# Designing a minibinder against a Thermodesulfobium ferredoxin domain

The target is a 4Fe-4S ferredoxin iron-sulfur binding domain-containing protein from Thermodesulfobium. Its site for this 92-residue minibinder spans short strands, nearby loops and a stretch of helix.

Target sequence: MKDKYNLMILIKSISFMPDRCNKCGKCSLACPKGVIYLNGFFRPIFVNLSRCDACKRCERVCENNAIEVLL

Starting binder: PNERDDLIKAIEDVIKDPEIAKEMPDAVDGLKNTIEMIKELDGEHLKRFAETMLKVLKDKKLLKKMEDFPIPPGQLTPAAIAIGFVNFFQNN

This is the structural model for those sequences.
């Protein structure tokens, strides 16, 4: 898991469940810290997780519950 | 029959291919969202995007490279995505 280090140092983490994702891109638009890119198929790519402030906007806008912000 | 409709039909044919869903699990939903983006494109952005995307759709190796195409949060408009896509796949 590429975010293992962030889970051990930061109390915040993001869990993504790709089977639930419909590739709508709303989570990328909602993130005020620019943590969420999309690839060419609109799959969320989580970059620069140290910038995440655990605001949960990405979790709240996801209609399919594909994103969980922990803690 | 026009450039937008021809492109959308080509994308729909790819979506229906079961090998695509097997090899690229994100492609079916991703390409459905690409169709919605195309409805918002016009003019030169549509023309260049269509020319490039039709080449990509005919080659599974190029289509799989869409997994590597990055769309940053500040470039989520259809025009910005189309420009970035054309640049990413440009042969020259």
């Amino acid at each position: 898991m590429k975010d293992k280090y962030n889970l051990m140092i930061l109390i915040k983490s993001i869990s993504f469940m790709p089977d639930r994702c419909n590739k709508c891109g709303k989570c990328s638009l909602a993130c005020p810290k620019g943590v969420i890119y999309l690839n060419g198929f609109f799959r969320p790519i989580f970059v620069n997780l140290s910038r995440c402030d655990a605001c949960k906007r990405c979790e709240r806008v996801c209609e399919n519950n594909a994103i969980e912000v922990l803690l | 029959p026009n450039e937008r409709d021809d492109l959308i039909k080509a994308i729909e044919d790819v979506i229906k291919d079961p090998e695509i869903a097997k090899e690229m699990p994100d492609a079916v939903d991703g390409l459905k969202n690409t169709i919605e983006m195309i409805k918002e494109l016009d003019g030169e952005h549509l023309k260049r995007f269509a020319e490039t995307m039709l080449k990509v759709l005919k080659d599974k190796k190029l289509l799989k490279k869409m997994e590597d195409f990055p769309i940053p949060p500040g470039q989520l408009t259809p025009a910005a995505i189309a420009i970035g896509f054309v640049n990413f796949f440009q042969n020259n």

All structures and binding changes here are computed predictions, not experimental observations. Each mutant is built from the current lead, initially the starting binder, and compared with it. Residues belong to the binder unless marked as the target's.

## Mutant 1

Problem: If we make D26->E and L76->K, do we lose predicted affinity?

Solution: Yes, it falls. In helix 3, D26 forms salt bridges with target K23 and R43 and rests against target F41. The longer glutamate keeps only the bridge to R43 and leaves F41. Loop residue L76 lies against target L29 and L38, whereas lysine just grazes L29, plausibly because charge suits this nonpolar patch poorly. Either substitution could be responsible.

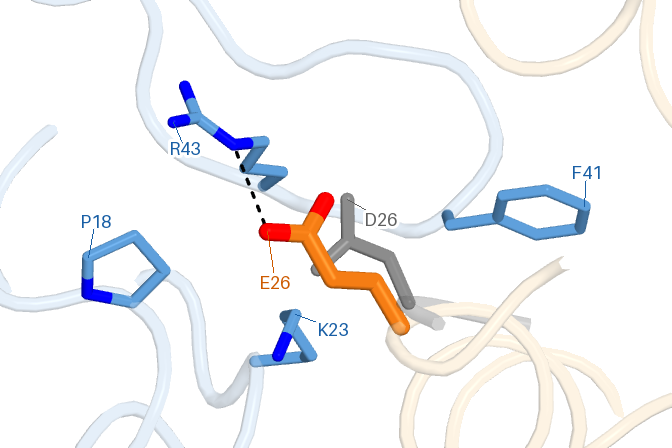
D26->E beside target K23, F41 and R43, with the old side chain gray, the new one orange and target residues blue. In every panel, a dashed line is a polar contact in that particular model; the text follows the consensus of the predictions, so the two can differ.

## Mutant 2

Problem: Would the I11->L, N33->Q mutant be preferred over the current lead for engaging the target?

Solution: No, predicted binding is about equal. Position 11, in helix 1, makes no lasting target contact with either side chain. In helix 3, N33 hydrogen-bonds to the backbone of target N22 and K23. Glutamine gives up those bonds but touches target K23 and F42, which may compensate. The starting binder stays.

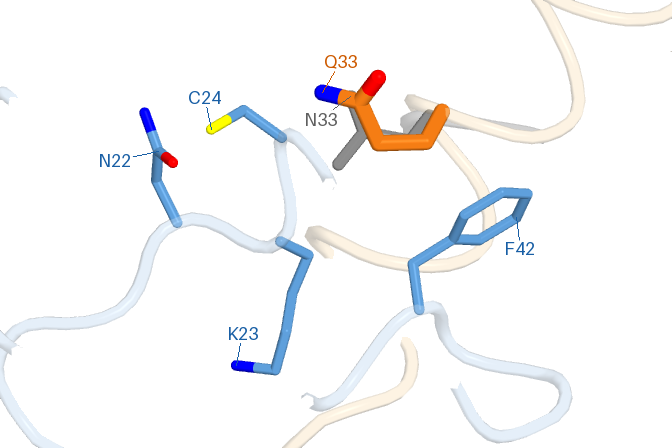
N33->Q near target N22, K23 and F42.

## Mutant 3

Problem: If we swap in D26->S and E67->V, does the binder hold the target any differently?

Solution: Not really; the modelled hold is much the same. Serine is short and uncharged, and forfeits the salt bridges to target K23 and R43. In helix 5, valine preserves E67's contact with target F41 but loses its backbone hydrogen bond to target N39. These polar interactions appear dispensable in this combination, though the contacts do not explain why. Neither substitution is kept.

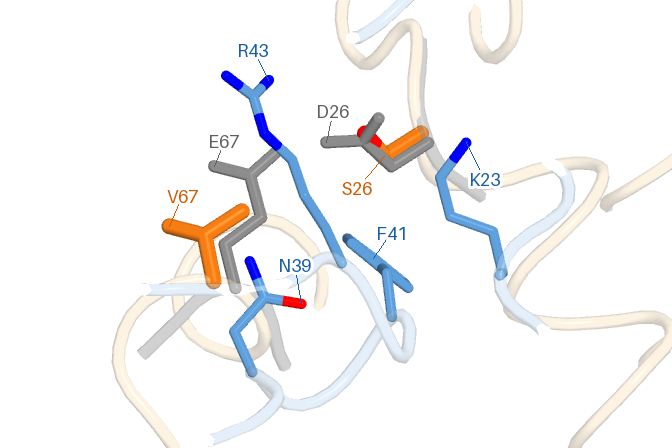
D26->S and E67->V with target K23, N39, F41 and R43.

## Mutant 4

Problem: Should the pair D26->Y and P73->V be avoided?

Solution: Yes, predicted binding drops sharply. Tyrosine hydrogen-bonds to target R43 but forms no salt bridge and leaves target K23 and F41. Loop residue P73 sits against target G34 and Y37, while valine only brushes the surface around Y37. A few contacts appear elsewhere, but M24 loses target F41 and D29 loses target K23. Bulk at 26 or the loss of proline's rigidity may disturb the fit.

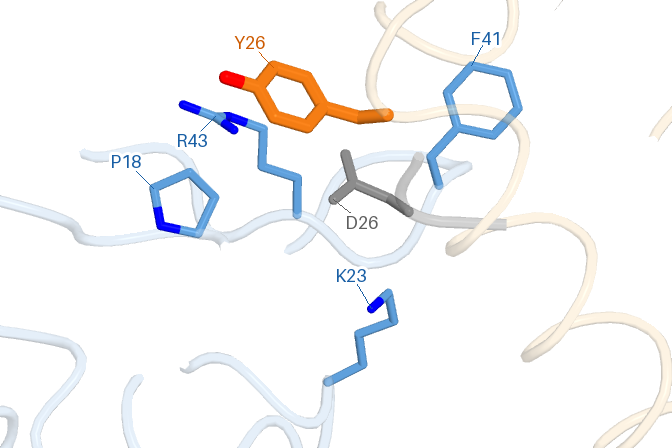
D26->Y beside target K23, F41 and R43.

## Mutant 5

Problem: Do E44->K and L76->M improve complementarity with the target?

Solution: Yes, predicted binding improves. Methionine covers target L29 and L38 as leucine does, and its flexible, nonpolar chain may fit them more comfortably. Position 44, in helix 4, stays off the interface. Elsewhere, D29 gains a salt bridge with target K23, while N33 loses its bond to the backbone of target N22. The credit cannot be divided between the substitutions, and both enter the current lead.

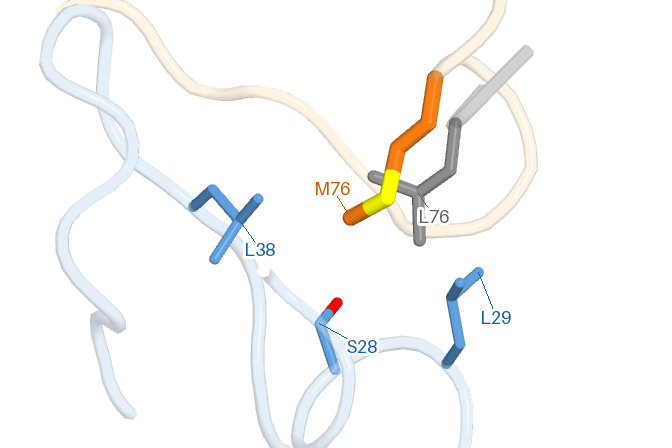
L76->M next to target S28, L29 and L38.

## Mutant 6

Problem: Identify the impact of N33->Q and R48->D on binding strength.

Solution: Predicted strength decreases. Glutamine again touches target K23 and F42 without bonding to the K23 backbone, and D29's salt bridge to that lysine disappears. Position 48, in helix 4, has no stable target contact before or after. Since N33->Q is tolerated in mutant 2, the charge reversal at 48 or the changed background may matter here.

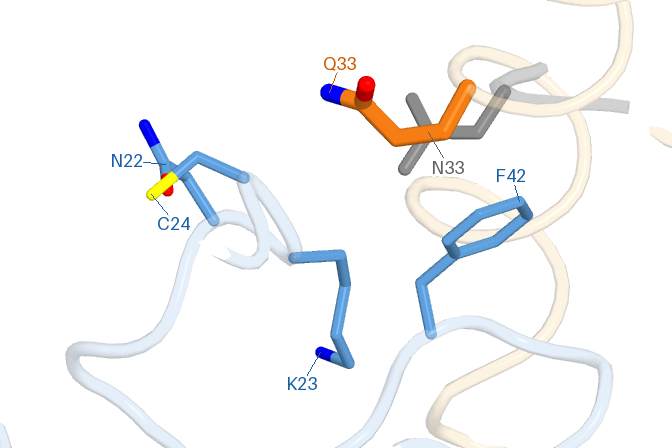
N33->Q with target N22, K23 and F42.

## Mutant 7

Problem: If we make P1->G and G74->S, do we lose predicted affinity?

Solution: No, we gain it. Neither the N-terminal position nor loop position 74 contacts the target steadily, before or after, so the contacts leave the gain unexplained. Serine might restrain the loop between P73 and M76, but that is conjecture. Both substitutions join E44->K and L76->M in the current lead.

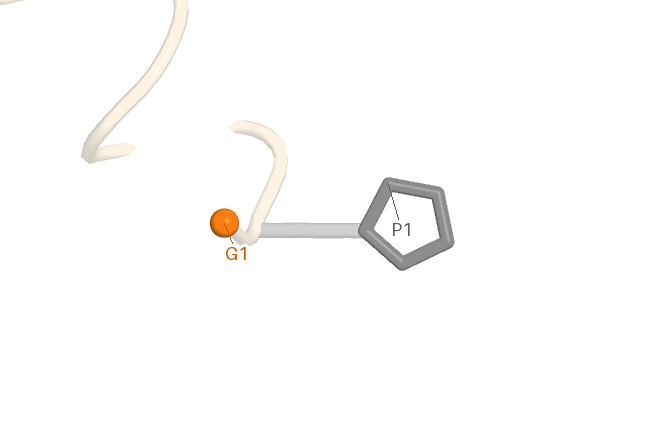
P1->G, with the old binder laid onto the new pose and no target residue near enough to draw.

## Mutant 8

Problem: Would the F69->D, P73->E mutant be preferred over the current lead?

Solution: No, the current lead is predicted to bind far better. Loop residue F69 lies against target G40, and their backbones share a hydrogen bond. Aspartate loses that bond and only skims the area. P73 now rests on target L29 and Y37, but glutamate holds neither, and I71 also loses packing against target L38 and N39. Despite new hydrogen bonds elsewhere, these charges seem to loosen a loop that relies on nonpolar contact.

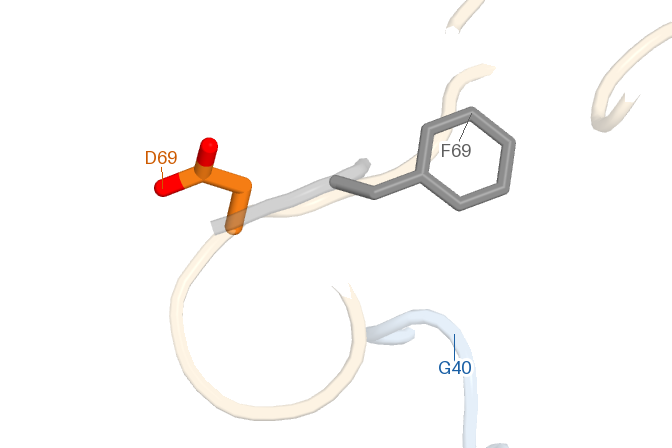
F69->D beside target G40.

## Mutant 9

Problem: If we swap in N33->Y and M66->Q, does the binder hold the target any differently?

Solution: Yes, its predicted hold is much weaker, and no reliable bound arrangement emerges. In the current lead, M66 of helix 5 nestles against target G40 and F41 and bonds backbone to backbone with G40. Glutamine would make that spot more polar, and tyrosine may be too large for N33's place by target K23 and F42. Without a trustworthy structure, both explanations are tentative.

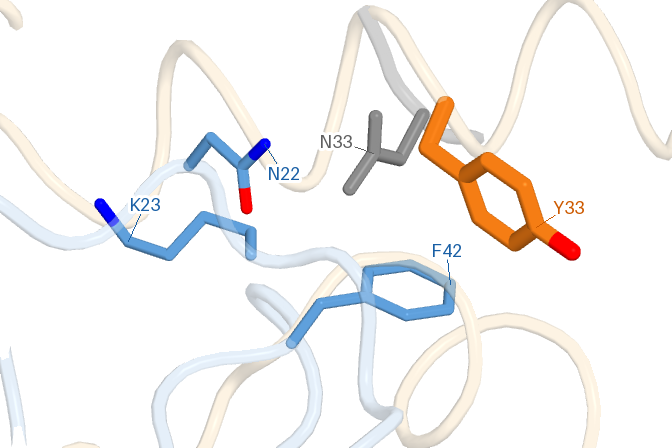
N33->Y near target N22, K23 and F42, with the mutant laid onto the earlier design's pose.

## Mutant 10

Problem: Should the pair A27->I and L31->D be avoided?

Solution: Yes, predicted binding drops. A27 and L31, both in helix 3, touch the ring of target F41, and neither replacement does so steadily. D26 and D29 also lose their salt bridges to target K23. Isoleucine may crowd a space sized for alanine, while aspartate is a poor partner for a nonpolar ring.

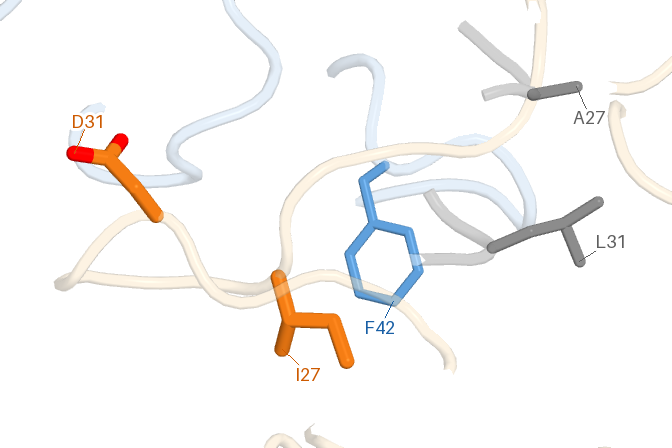
A27->I and L31->D near target F42, with the old binder laid onto the new pose.

## Mutant 11

Problem: Do F69->Y and I81->V improve complementarity with the target?

Solution: No, predicted binding worsens. Tyrosine retains phenylalanine's packing and backbone bond with target G40. In helix 6, I81 reaches target F42, but valine, one carbon smaller, does not. That gap is a plausible cause, even though I71 picks up contact with F42. A cost from tyrosine's hydroxyl cannot be excluded.

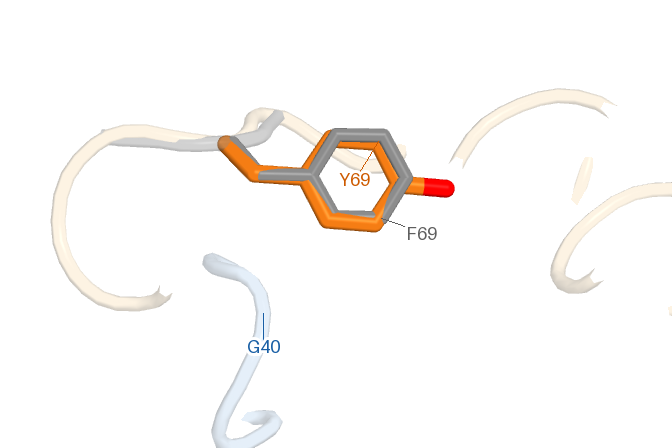
F69->Y beside target G40.

## Mutant 12

Problem: Identify the impact of D26->N and E67->D on binding strength.

Solution: Predicted strength decreases. Asparagine still touches target K23, F41 and R43 but cannot form salt bridges. D67 keeps glutamate's contacts and adds a hydrogen bond to target N39, while M24 slips off target F41. Lost charge at 26 is probably not the whole explanation, because mutant 3 tolerates serine there.

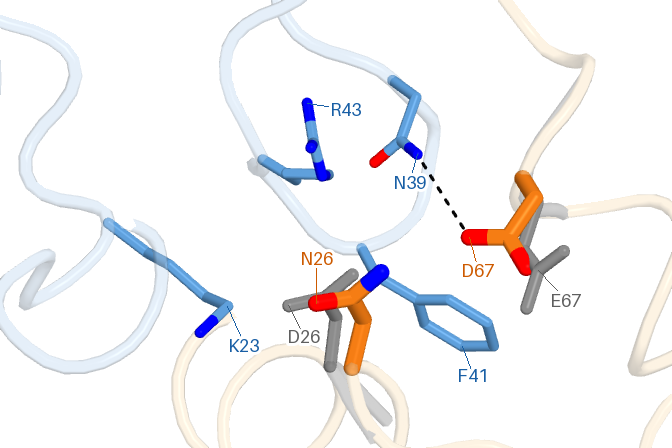
D26->N and E67->D with target K23, N39, F41 and R43.

## Mutant 13

Problem: If we make D26->L and F69->A, do we lose predicted affinity?

Solution: Yes, it falls steeply, and the mutant cannot be placed on the target with confidence. Leucine would put a nonpolar group where aspartate pairs with target K23 and R43. Alanine removes the ring that lies by target G40 and may brace the loop. Either could undermine the complex, but there are no dependable contacts to check.

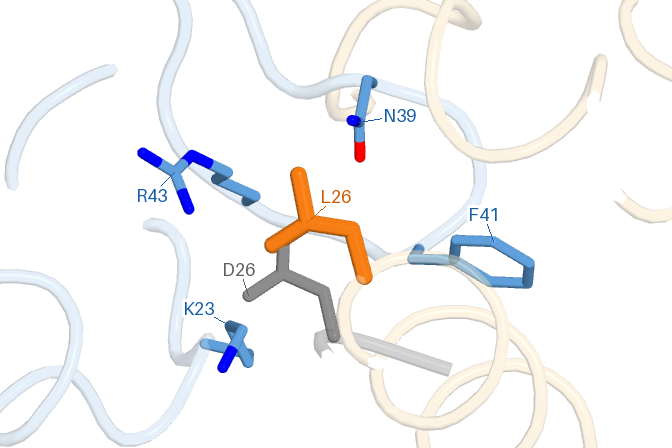
D26->L near target K23, F41 and R43, with the mutant laid onto the earlier design's pose.

## Mutant 14

Problem: Would the D26->E, L63->A mutant be preferred over the current lead?

Solution: No, the current lead is expected to bind better. Glutamate keeps the salt bridge to target R43 but loses target K23. L63, in helix 5, presses against target F41, which alanine scarcely reaches. M24 loses F41 too, so thinner cover around that ring may contribute.

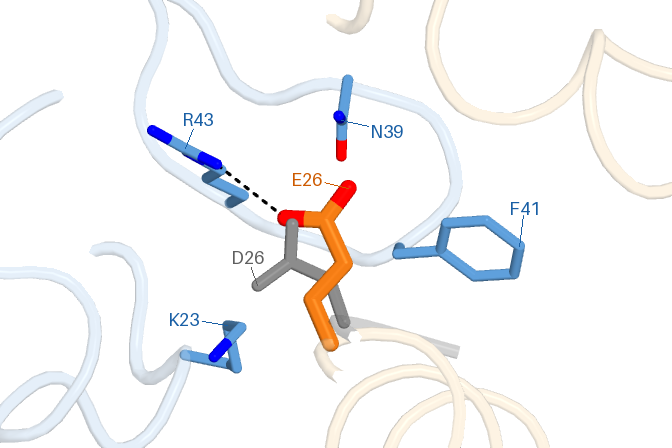
D26->E among target K23, N39, F41 and R43.

## Mutant 15

Problem: If we swap in F69->L and I71->L, does the binder hold the target any differently?

Solution: Yes, its modelled hold weakens. The loop's backbone bonds survive, from 69 to target G40 and from 71 to target L38. L71 even adds target F42 to isoleucine's contacts with L38 and N39, although P73 loses target L29. These small changes explain little, so the shapes of the original side chains may matter in subtler ways.

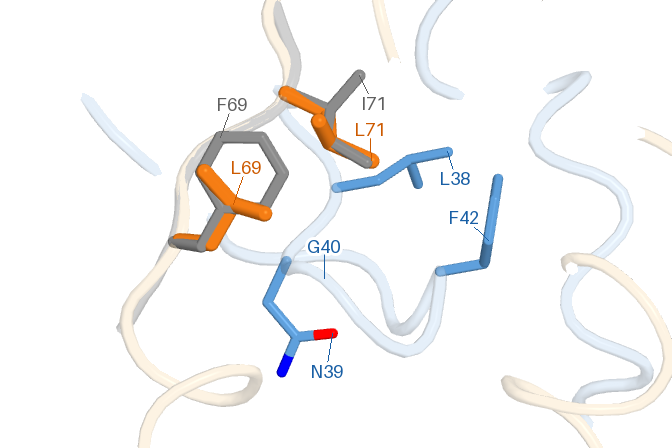
F69->L and I71->L along target L38, N39, G40 and F42.

## Mutant 16

Problem: Should the pair G30->W and M76->Y be avoided?

Solution: Yes, predicted binding drops substantially. G30, in helix 3, hardly meets target F41 and F42, whereas tryptophan lies against both. Tyrosine retains target L29 and L38 and adds a hydrogen bond to target S28. However, M24 and L31 lose target F41, and D29 loses target K23. The large rings may make their own contacts at the price of displacing others.

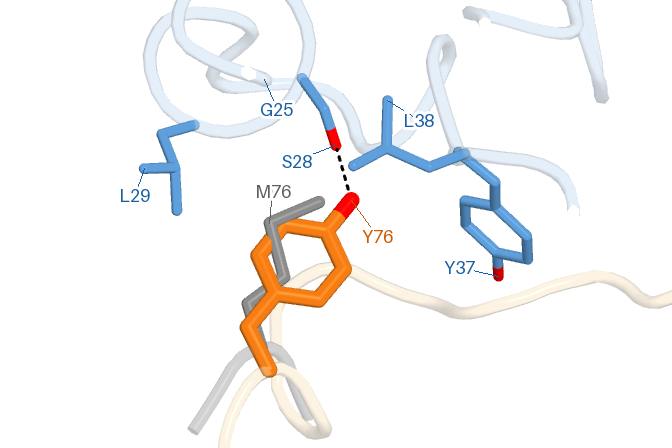
M76->Y with target S28, L29, Y37 and L38.

## Mutant 17

Problem: Do M24->Q and E67->F improve complementarity with the target?

Solution: No, predicted binding is far worse. Loop residue M24 and helix residue E67 both touch target F41, but neither replacement keeps a stable target contact. The binder shifts position, and D26 loses F41 while I81 loses target F42. Since mutant 3 tolerates valine at 67, the likelier problems are phenylalanine's bulk or glutamine's polarity at 24.

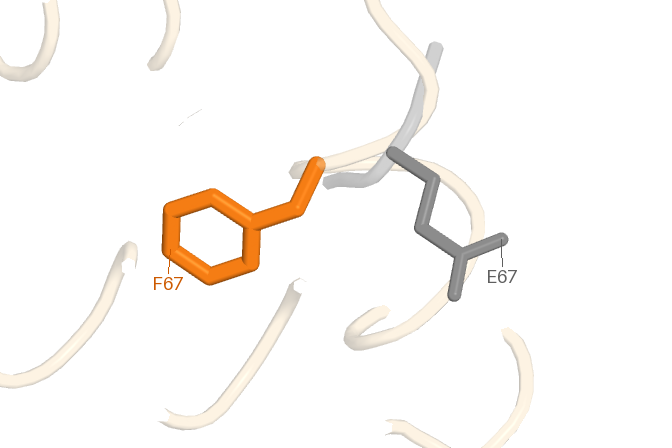
E67->F, with the old binder laid onto the new pose and no target residue within drawing range.

## Mutant 18

Problem: Identify the impact of L31->A and P70->R on binding strength.

Solution: Predicted strength is essentially unaffected. Alanine gives up leucine's contact with target F41. In the loop, P70 only grazes target Y37 and L38, while the long arginine lies against target Y37 and I45. E67 and I71 lose interactions with target N39. Gains and losses may cancel, or L31 may contribute little. The current lead stays.

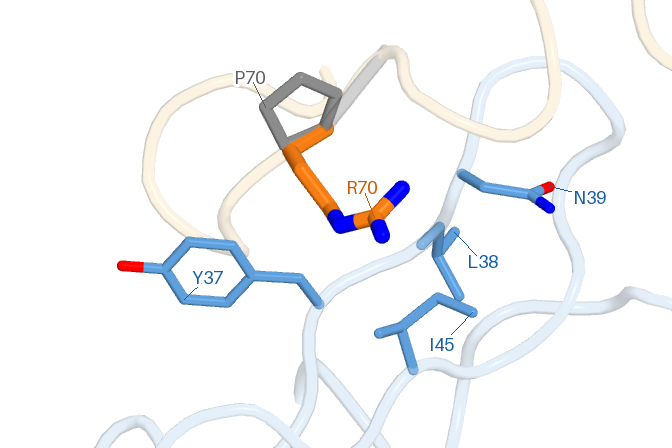
P70->R near target Y37, L38, N39 and I45.

## Mutant 19

Problem: If we make D26->E and M76->L, do we lose predicted affinity?

Solution: Yes, it falls. Glutamate touches only target R43, without a salt bridge, while M24 loses target F41 and D29 loses target K23. Leucine covers target L29 and L38 just as methionine does. Every mutant carrying E26 fares worse, which suggests its extra length is unhelpful, although it is never tested alone.

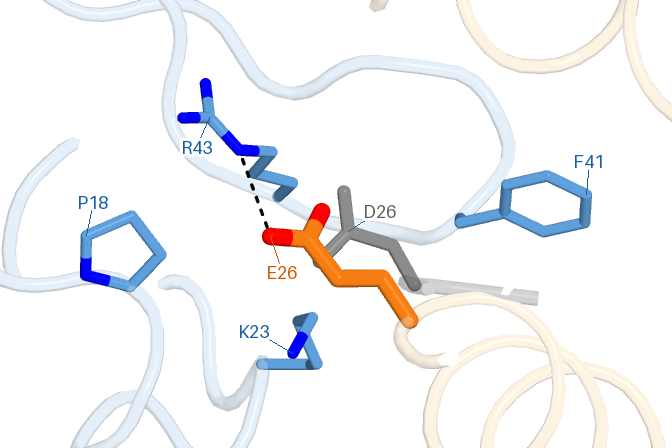
D26->E next to target K23, F41 and R43.

## The resulting design

The best design is mutant 7, carrying P1->G, E44->K, G74->S and L76->M. It is predicted to bind far better than the starting binder, with a confidently modelled interface. Of these positions, only 76 contacts the target steadily.

Final binder: GNERDDLIKAIEDVIKDPEIAKEMPDAVDGLKNTIEMIKELDGKHLKRFAETMLKVLKDKKLLKKMEDFPIPPSQMTPAAIAIGFVNFFQNN

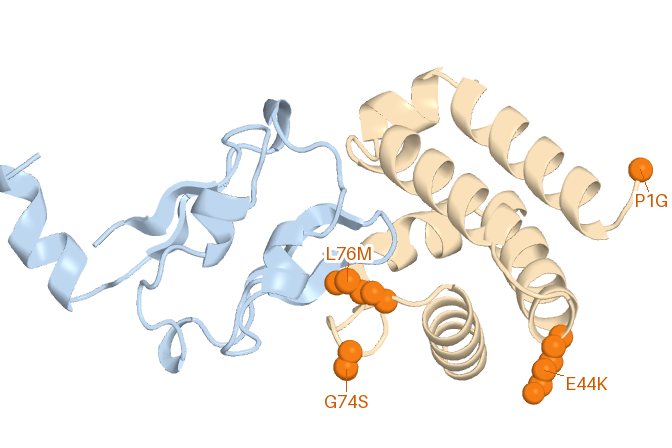
The final complex, with the target pale blue, the binder pale orange and side chains that differ from the start as orange spheres.

## What this target wants

The predictions favor a close, largely nonpolar fit around target F41, supplied by M24, A27, L31, L63 and M66, with I81 reaching target F42. Position 31 can shrink to alanine, at least alongside R70, and position 67 accepts valine alongside S26.

They also favor backbone hydrogen bonds from M66 and F69 to target G40 and from I71 to target L38. Phenylalanine at 69, isoleucine at 71 and proline at 73 remain the preferred loop residues, with flexible, nonpolar methionine at 76 over target L29 and L38.

Near target K23 and R43, the best design uses short aspartates at 26 and 29 and asparagine at 33, although serine at 26 is tolerated in one pairing. The predictions disfavor longer side chains at 26, large rings at 30, 33, 67 or 76, and charge at 31, 69, 73 or 76. Because every substitution is tested with a partner, these preferences for individual positions remain inferences.